Researcher: What surface does this antibody Fv cover on its target, a plasmid stabilization protein from Bacteroidota?

Target: MEITVLWSDSAISDLQDIHDYYLAKASLKVANKIVTYIVDKSLLLSKNPRIGQTETLLKHKKEEIRYLVEGNYKIVYVIEGQIVFIATIFDCRQDPNKLAKKKI

Starting Fv: VH: EVQLVQSGAEVKKPGASVKVSCKASGYTFTDHAMHWVRQAPGQGLEWIGGIYPLLLQTVYRRKFQGRVTMTADTSTSTVYMELSSLRSEDTAVYYCARKGKSGAFDVWGQGTLVTVSS VL: DVQVTQSPSSLSASVGDRVTITCRSSQSVRSSLVRSTLSWYLHKPGKAPQLLIYEISNRASGVPDRFSGSGSGTDFTLTISSLQPEDFATYYCMQVHGLFATFGQGTKVEIK

Structure prediction before any mutation:
Amino acid sequence: MEITVLWSDSAISDLQDIHDYYLAKASLKVANKIVTYIVDKSLLLSKNPRIGQTETLLKHKKEEIRYLVEGNYKIVYVIEGQIVFIATIFDCRQDPNKLAKKKI
Amino acid sequence: EVQLVQSGAEVKKPGASVKVSCKASGYTFTDHAMHWVRQAPGQGLEWIGGIYPLLLQTVYRRKFQGRVTMTADTSTSTVYMELSSLRSEDTAVYYCARKGKSGAFDVWGQGTLVTVSS
Amino acid sequence: DVQVTQSPSSLSASVGDRVTITCRSSQSVRSSLVRSTLSWYLHKPGKAPQLLIYEISNRASGVPDRFSGSGSGTDFTLTISSLQPEDFATYYCMQVHGLFATFGQGTKVEIK
């Protein structure tokens, strides 16, 4: 019972960018809500790291890479032993090839 | 200018706890993890762990798991490291360091000497 | 856990000498999504460590061009092309893999 969910520097930066965007576009309340939904969704992985879908754009890589969806965002994560590593929070409305080229 | 300013030296007895502070300025506090590194006399640099203030996420070296607690106060841009059940081997200079976007520790505090003696 | 080994543990050199320090890591870069990087630090007694090289080969701001870093995979090198009096110190490599950091044991560079 040791599935630890950790956020990469890149994923934390993505989350801050999302918060800043909705703070400017809508309100603090909306920005906080969206960030909370993303974080809460990621916590599901501590119980079952394989509930997310395999990320087919990254299937050629050595790592086990999956994603969850929350709203317009993919929560892209890597499974390494007893650690789930949140790699990036990707806006699904972007060109999918940007994800394939993304370096964390 | 980015700065990390640490609390002053501490003298403690074995079995006690110590809490060292690191106040950050000159950057957005929640954008960077803060790490703690120590050097005991005659030894090299030893990573203890780090905290990401945005989520209060902590990561500790296994050796320190159960004895170290790191916390952050975003209202004062300050990180704390508490080390409990002190032993003489914990005598060291303790540094805080900011993790830059490159992944390197690019800014360091001045160090805090913690002496554990009976 | 990642293990990082520096070589040599110490060396003696004269001003003007070329100095090479190596760092080997048990963890190779195997994922484009899990960040792994290597950096080099200088440390003198009574002073905070100072970043010299980040991302394997980039000099930090204010670091003289006599310092250079290189390497890939598991093997990395710090080179000081012409040692100066202020360069006598202990040097550390550090690997970051994801959120975890590991220092090498250090290399003390002493005056001959």

Modeller: It covers a largely hydrophobic patch of strands and the adjoining end of a helix. All structures and binding outcomes here are computed, not measured. Binder residues carry H: or L: for heavy or light chain, target residues have no prefix, and numbering is sequential along each chain.

Initially, CDR-H2 lies against L6, W7 and I12, while H:K99 forms a salt bridge with D9. The light chain covers hydrophobic residues including I65, V78, F85 and I104. Each candidate is built on and compared with the best design so far, the template.

Researcher: What does H:D31R do in CDR-H1?

Modeller: It is predicted to improve binding greatly and becomes the template. The aspartate only grazes Q16. Arginine rests against Q16, hydrogen-bonds to S13 and forms salt bridges with D17 and D20. Nearby, H:T30 gains a hydrogen bond to Q16, and H:L54 reaches L15. A long, positive side chain probably suits this acidic helix face much better than a short, negative one.

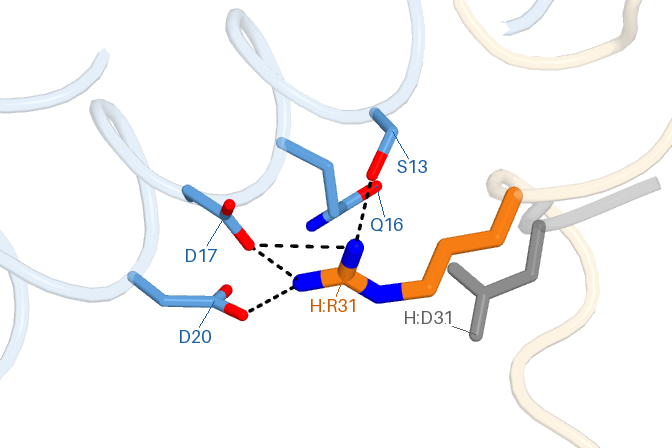
H:D31R beside S13, Q16, D17 and D20, with the old side chain gray, the new one orange and target residues blue. Throughout, dashed lines are the polar contacts of just the one model drawn; the text counts only contacts that most of the models share.

Researcher: And H:Q57L, in CDR-H2?

Modeller: It ranks far worse, so glutamine stays. H:Q57 lies against L6 and W7 and hydrogen-bonds to the W7 backbone. Leucine's side chain cannot make that bond, a plausible cause, though this candidate has no reliable pose to inspect.

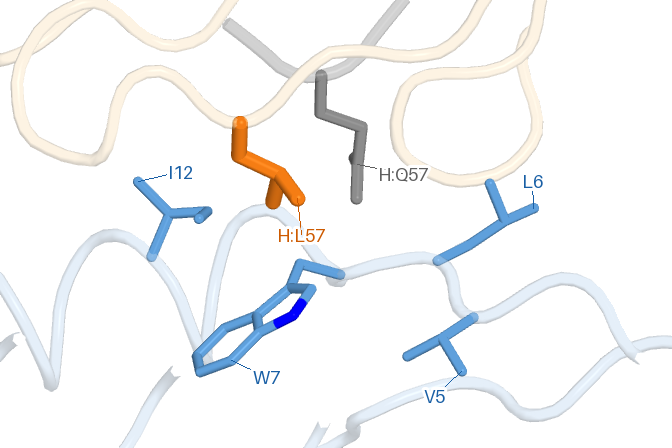
H:Q57L with target residues V5, L6, W7 and I12.

Researcher: What about H:Q57W?

Modeller: It is a much poorer predicted binder and is dropped. Its placement is too uncertain to assign contacts, but a bulky indole presumably cannot reproduce the glutamine amide's bond to the strand.

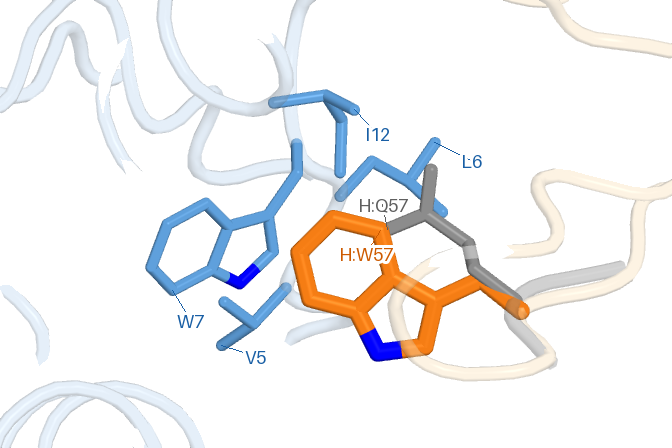
H:Q57W laid onto the earlier design's pose, with V5, L6, W7 and I12.

Researcher: How does H:Y52H fare in the same loop?

Modeller: Predicted affinity increases sharply, and this becomes the template. Tyrosine touches D9 and I12 and hydrogen-bonds to both the side chain and backbone of D9. The smaller histidine keeps only I12. Elsewhere, H:L54 loses L15 and L:F100 loses I83. These losses do not explain the improvement.

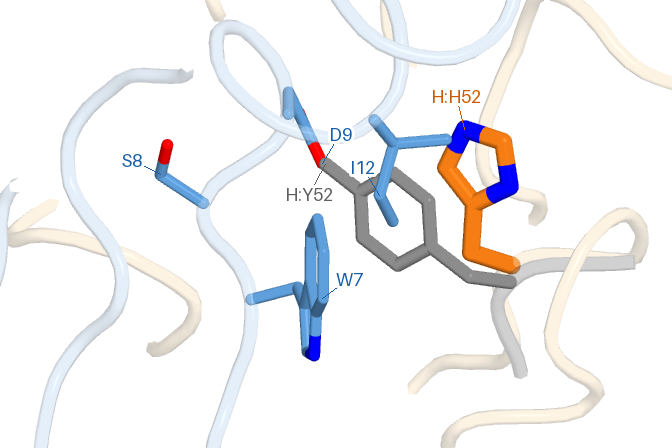
H:Y52H with target residues W7, S8, D9 and I12.

Researcher: What happens with L:R30N, in CDR-L1?

Modeller: It ranks about the same, so the template stands. Arginine only brushes E63, and asparagine has no consistent partner, suggesting that this positive charge contributes little.

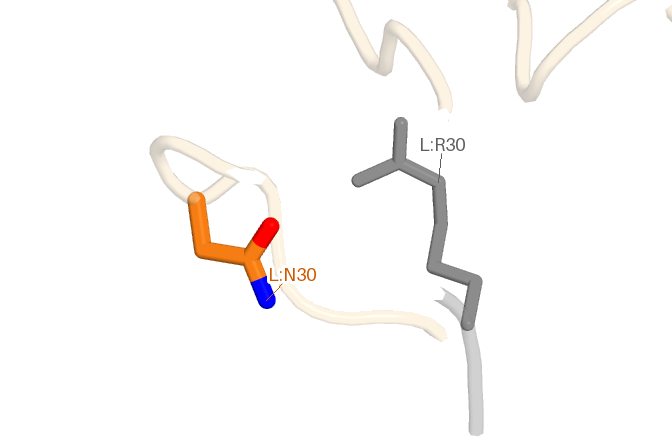
L:R30N, with the old binder laid onto the new pose and no target residue near enough to draw.

Researcher: And H:L54F, in CDR-H2?

Modeller: It is a better predicted binder and is carried forward. Leucine contacts I12 and Q16, and phenylalanine keeps both while adding L15. The broader ring probably covers the helix's nonpolar surface more fully.

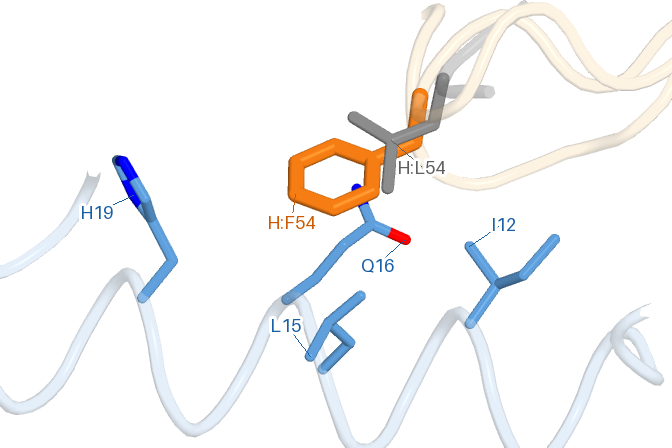
H:L54F with target residues I12, L15, Q16 and H19.

Researcher: What does L:R35M do in CDR-L1?

Modeller: Predicted affinity is essentially unchanged, and arginine stays. Methionine gives up arginine's contact with I104 and finds no steady replacement, while F85 gains contact with L:V34 and loses it with L:L99. Touching I104 from here appears dispensable.

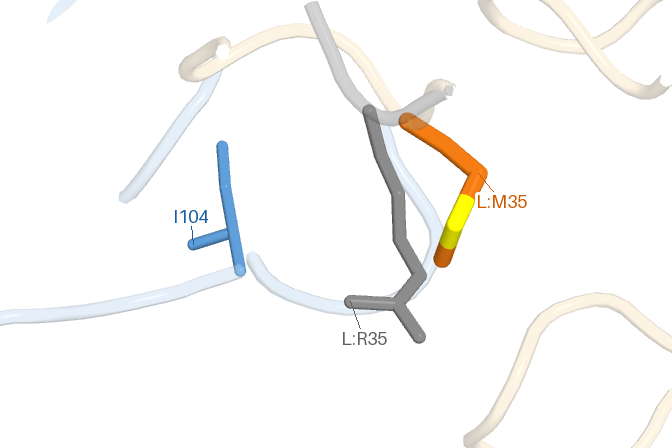
L:R35M with target residue I104.

Researcher: How about H:Q57Y, in CDR-H2?

Modeller: It is predicted to impair binding severely and is set aside. Tyrosine still lies against L6 and W7, but the bond to the W7 backbone disappears. H:L55 also loses W7 and I12, and H:V59 loses L6. A new salt bridge from L:R30 to E80 and contact between L:V34 and F85 do not compensate. Together with leucine and tryptophan, this suggests that glutamine's slim shape and hydrogen bond seat the loop.

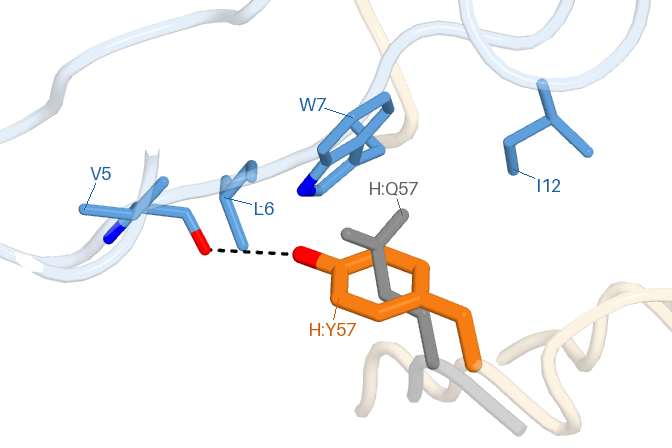
H:Q57Y with target residues V5, L6, W7 and I12.

Researcher: What follows from L:H97A, in CDR-L3?

Modeller: The ranking hardly moves, and the template stays. Alanine loses histidine's hydrogen bond to E80 and has no stable contact. L:V34 gains F85 but loses its backbone hydrogen bond to E63. Such bonds may be worth little because water can satisfy the same groups.

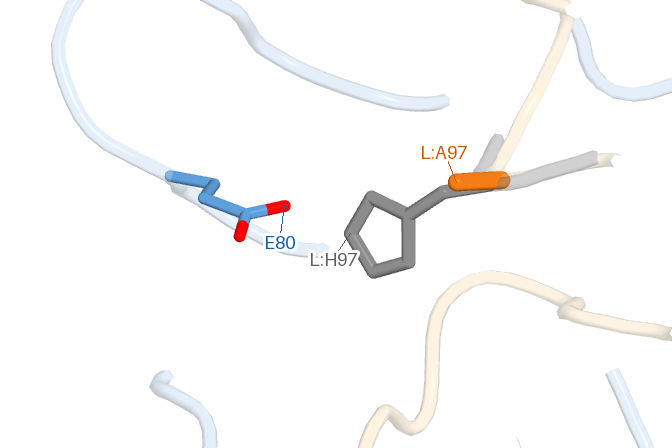
L:H97A with target residue E80.

Researcher: And L:S32K, in CDR-L1?

Modeller: By the model, it is about as likely to bind, so serine remains. Serine hydrogen-bonds to E63, whereas lysine merely skims K61, E63 and I104. L:V34 also loses its E63 bond and V78 contact. Placing a positive charge near an acid does not guarantee a salt bridge.

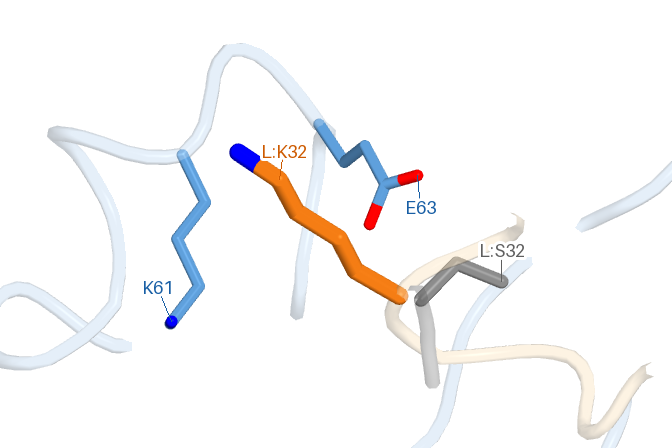
L:S32K with target residues K61 and E63.

Researcher: What about the neighbouring substitution, L:S31W?

Modeller: It ranks level with the template and is not kept. Serine has no lasting contact, and tryptophan only grazes K102 and K103, while L:V34 picks up F85. The large ring seems to find nowhere to bury itself.

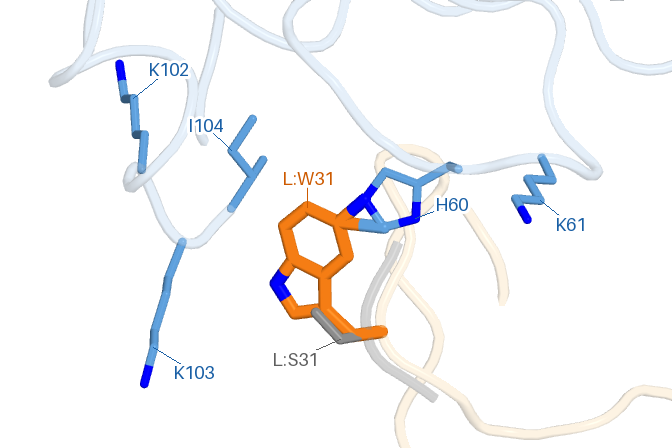
L:S31W with target residues H60, K61, K102, K103 and I104.

Researcher: How does L:L99Q do in CDR-L3?

Modeller: Predicted affinity holds steady, and leucine stays. Its nonpolar contacts with L6 and F85 give way to glutamine's hydrogen bonds with D9 and the W7 backbone, and L:V34 gains F85. The new bonds may roughly offset the lost packing.

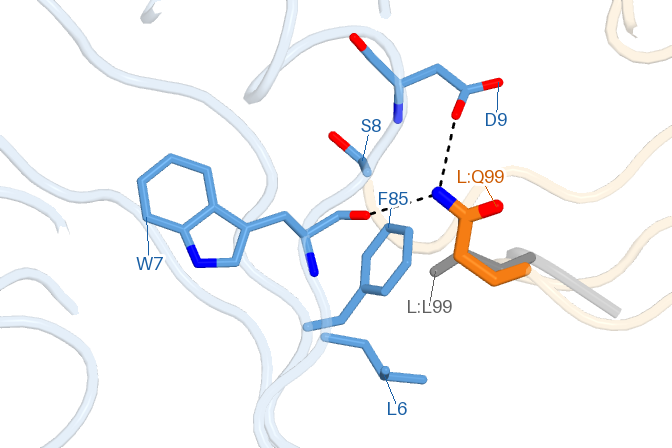
L:L99Q with target residues L6, W7, S8, D9 and F85.

Researcher: And H:A33P, in CDR-H1?

Modeller: It is a comparable predicted binder and is not adopted. Alanine scarcely reaches D9, while proline sits against it. Extra nonpolar contact with a charged residue probably offers little.

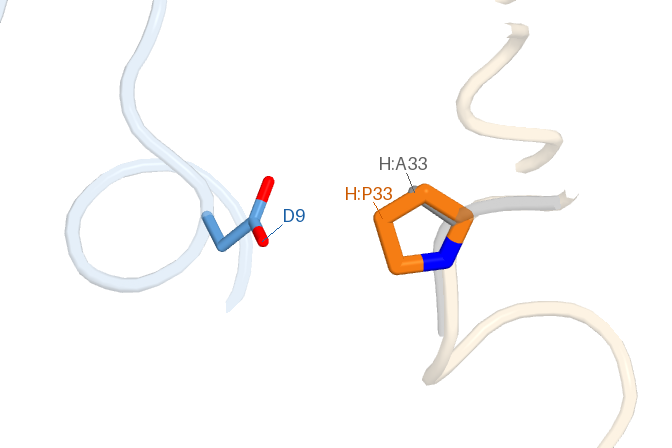
H:A33P with target residue D9.

Researcher: What does L:R35Q do in CDR-L1?

Modeller: It ranks about the same, leaving the template in place. Glutamine loses arginine's I104 contact and just brushes D9, while L:V34 gains F85 and loses its E63 bond. As with methionine, arginine appears replaceable.

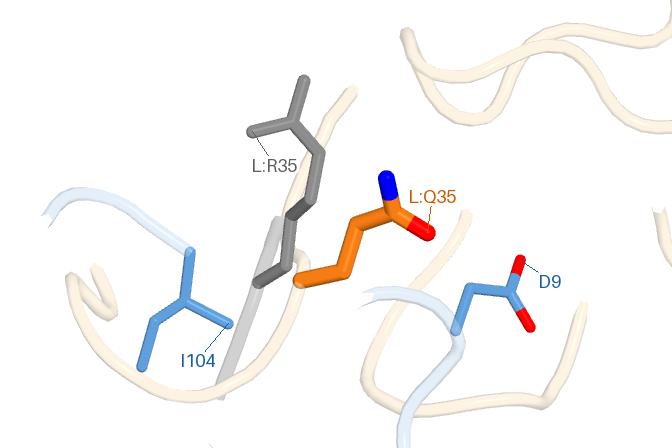
L:R35Q with target residues D9 and I104.

Researcher: What about H:H52W, in CDR-H2?

Modeller: Predicted binding is much the same, so histidine stays. Tryptophan keeps the I12 contact and adds a hydrogen bond to D9. Since this large ring is tolerated, small size alone cannot explain histidine's advantage over tyrosine.

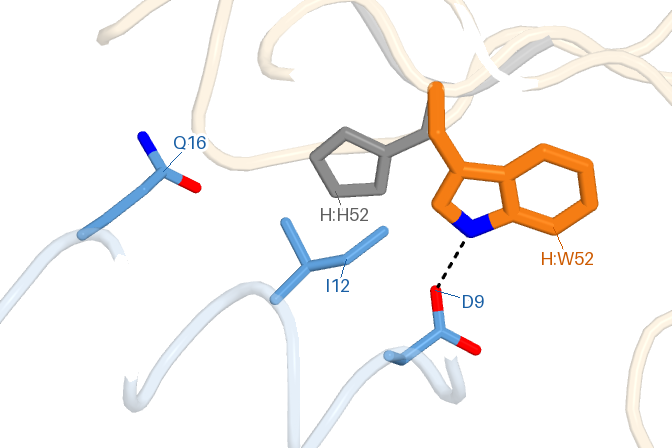
H:H52W with target residues D9, I12 and Q16.

Researcher: And H:F54W, in that same loop?

Modeller: It ranks alongside the template, which keeps phenylalanine. Tryptophan retains L15 and Q16 but trades I12 for H19 and V35, with H:L55 losing L15 and L:V34 gaining F85. Either aromatic seems to serve, the larger one shifting the packing without a net benefit.

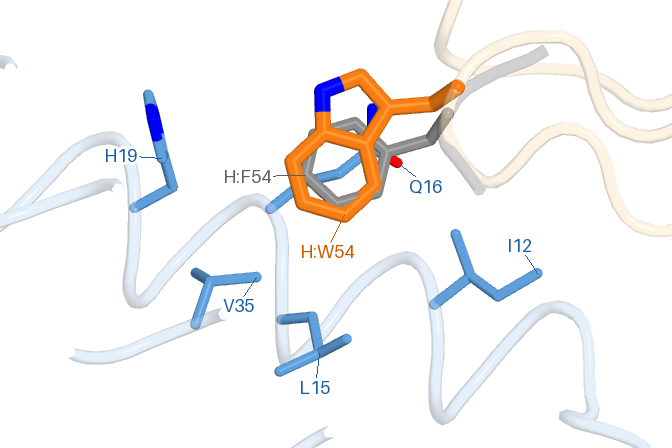
H:F54W with target residues I12, L15, Q16, H19 and V35.

Researcher: How does L:G98S fare in CDR-L3?

Modeller: Predicted affinity shows no clear change, and glycine stays. Glycine hardly meets F85, whereas serine rests against it and hydrogen-bonds to E80. L:V34 loses its bond to E63, which may cancel any gain.

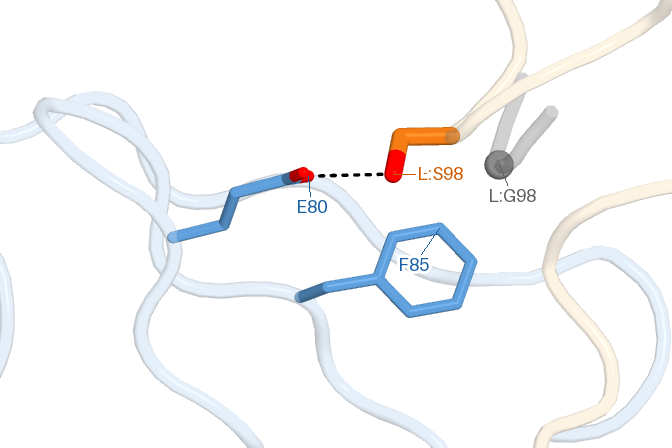
L:G98S with target residues E80 and F85.

Researcher: Which design is best overall?

Modeller: The template carrying H:D31R/H:Y52H/H:L54F, with its light chain unchanged. It ranks far better than the start, and its interface is predicted with confidence.

Final Fv: VH: EVQLVQSGAEVKKPGASVKVSCKASGYTFTRHAMHWVRQAPGQGLEWIGGIHPFLLQTVYRRKFQGRVTMTADTSTSTVYMELSSLRSEDTAVYYCARKGKSGAFDVWGQGTLVTVSS VL: DVQVTQSPSSLSASVGDRVTITCRSSQSVRSSLVRSTLSWYLHKPGKAPQLLIYEISNRASGVPDRFSGSGSGTDFTLTISSLQPEDFATYYCMQVHGLFATFGQGTKVEIK

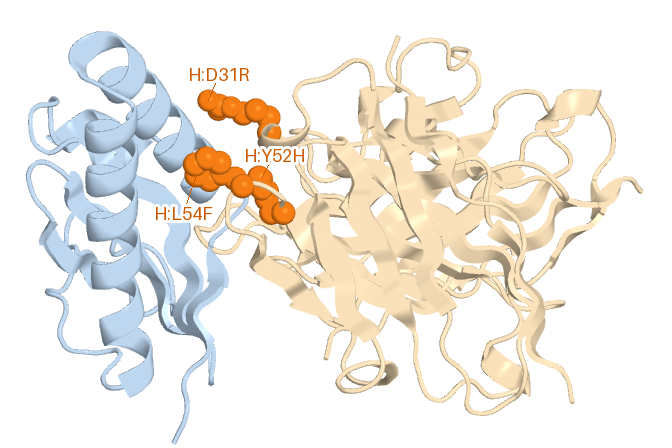
The whole final complex, with the target pale blue, the binder pale orange and the side chains of H:D31R/H:Y52H/H:L54F as orange spheres.

Researcher: What does this target want from a binder?

Modeller: Along the helix, the predictions favor a long, positive side chain, H:R31, facing D17 and D20, and an aromatic such as H:F54 over L15 and Q16. Beside I12 they favor H:H52, or tryptophan, over tyrosine, for unclear reasons. At the strand they favor H:Q57, whose amide bonds to the W7 backbone.

The modelled interface also rests on H:K99 pairing with D9, and on hydrophobic H:L55, H:V59, L:L33, L:V34 and L:F100, though no substitution tests them. The light-chain positions that are varied tolerate change without a predicted gain. Above all, the predictions argue against replacing H:Q57 with a hydrophobic or aromatic residue, and against assuming that an added contact makes a better design.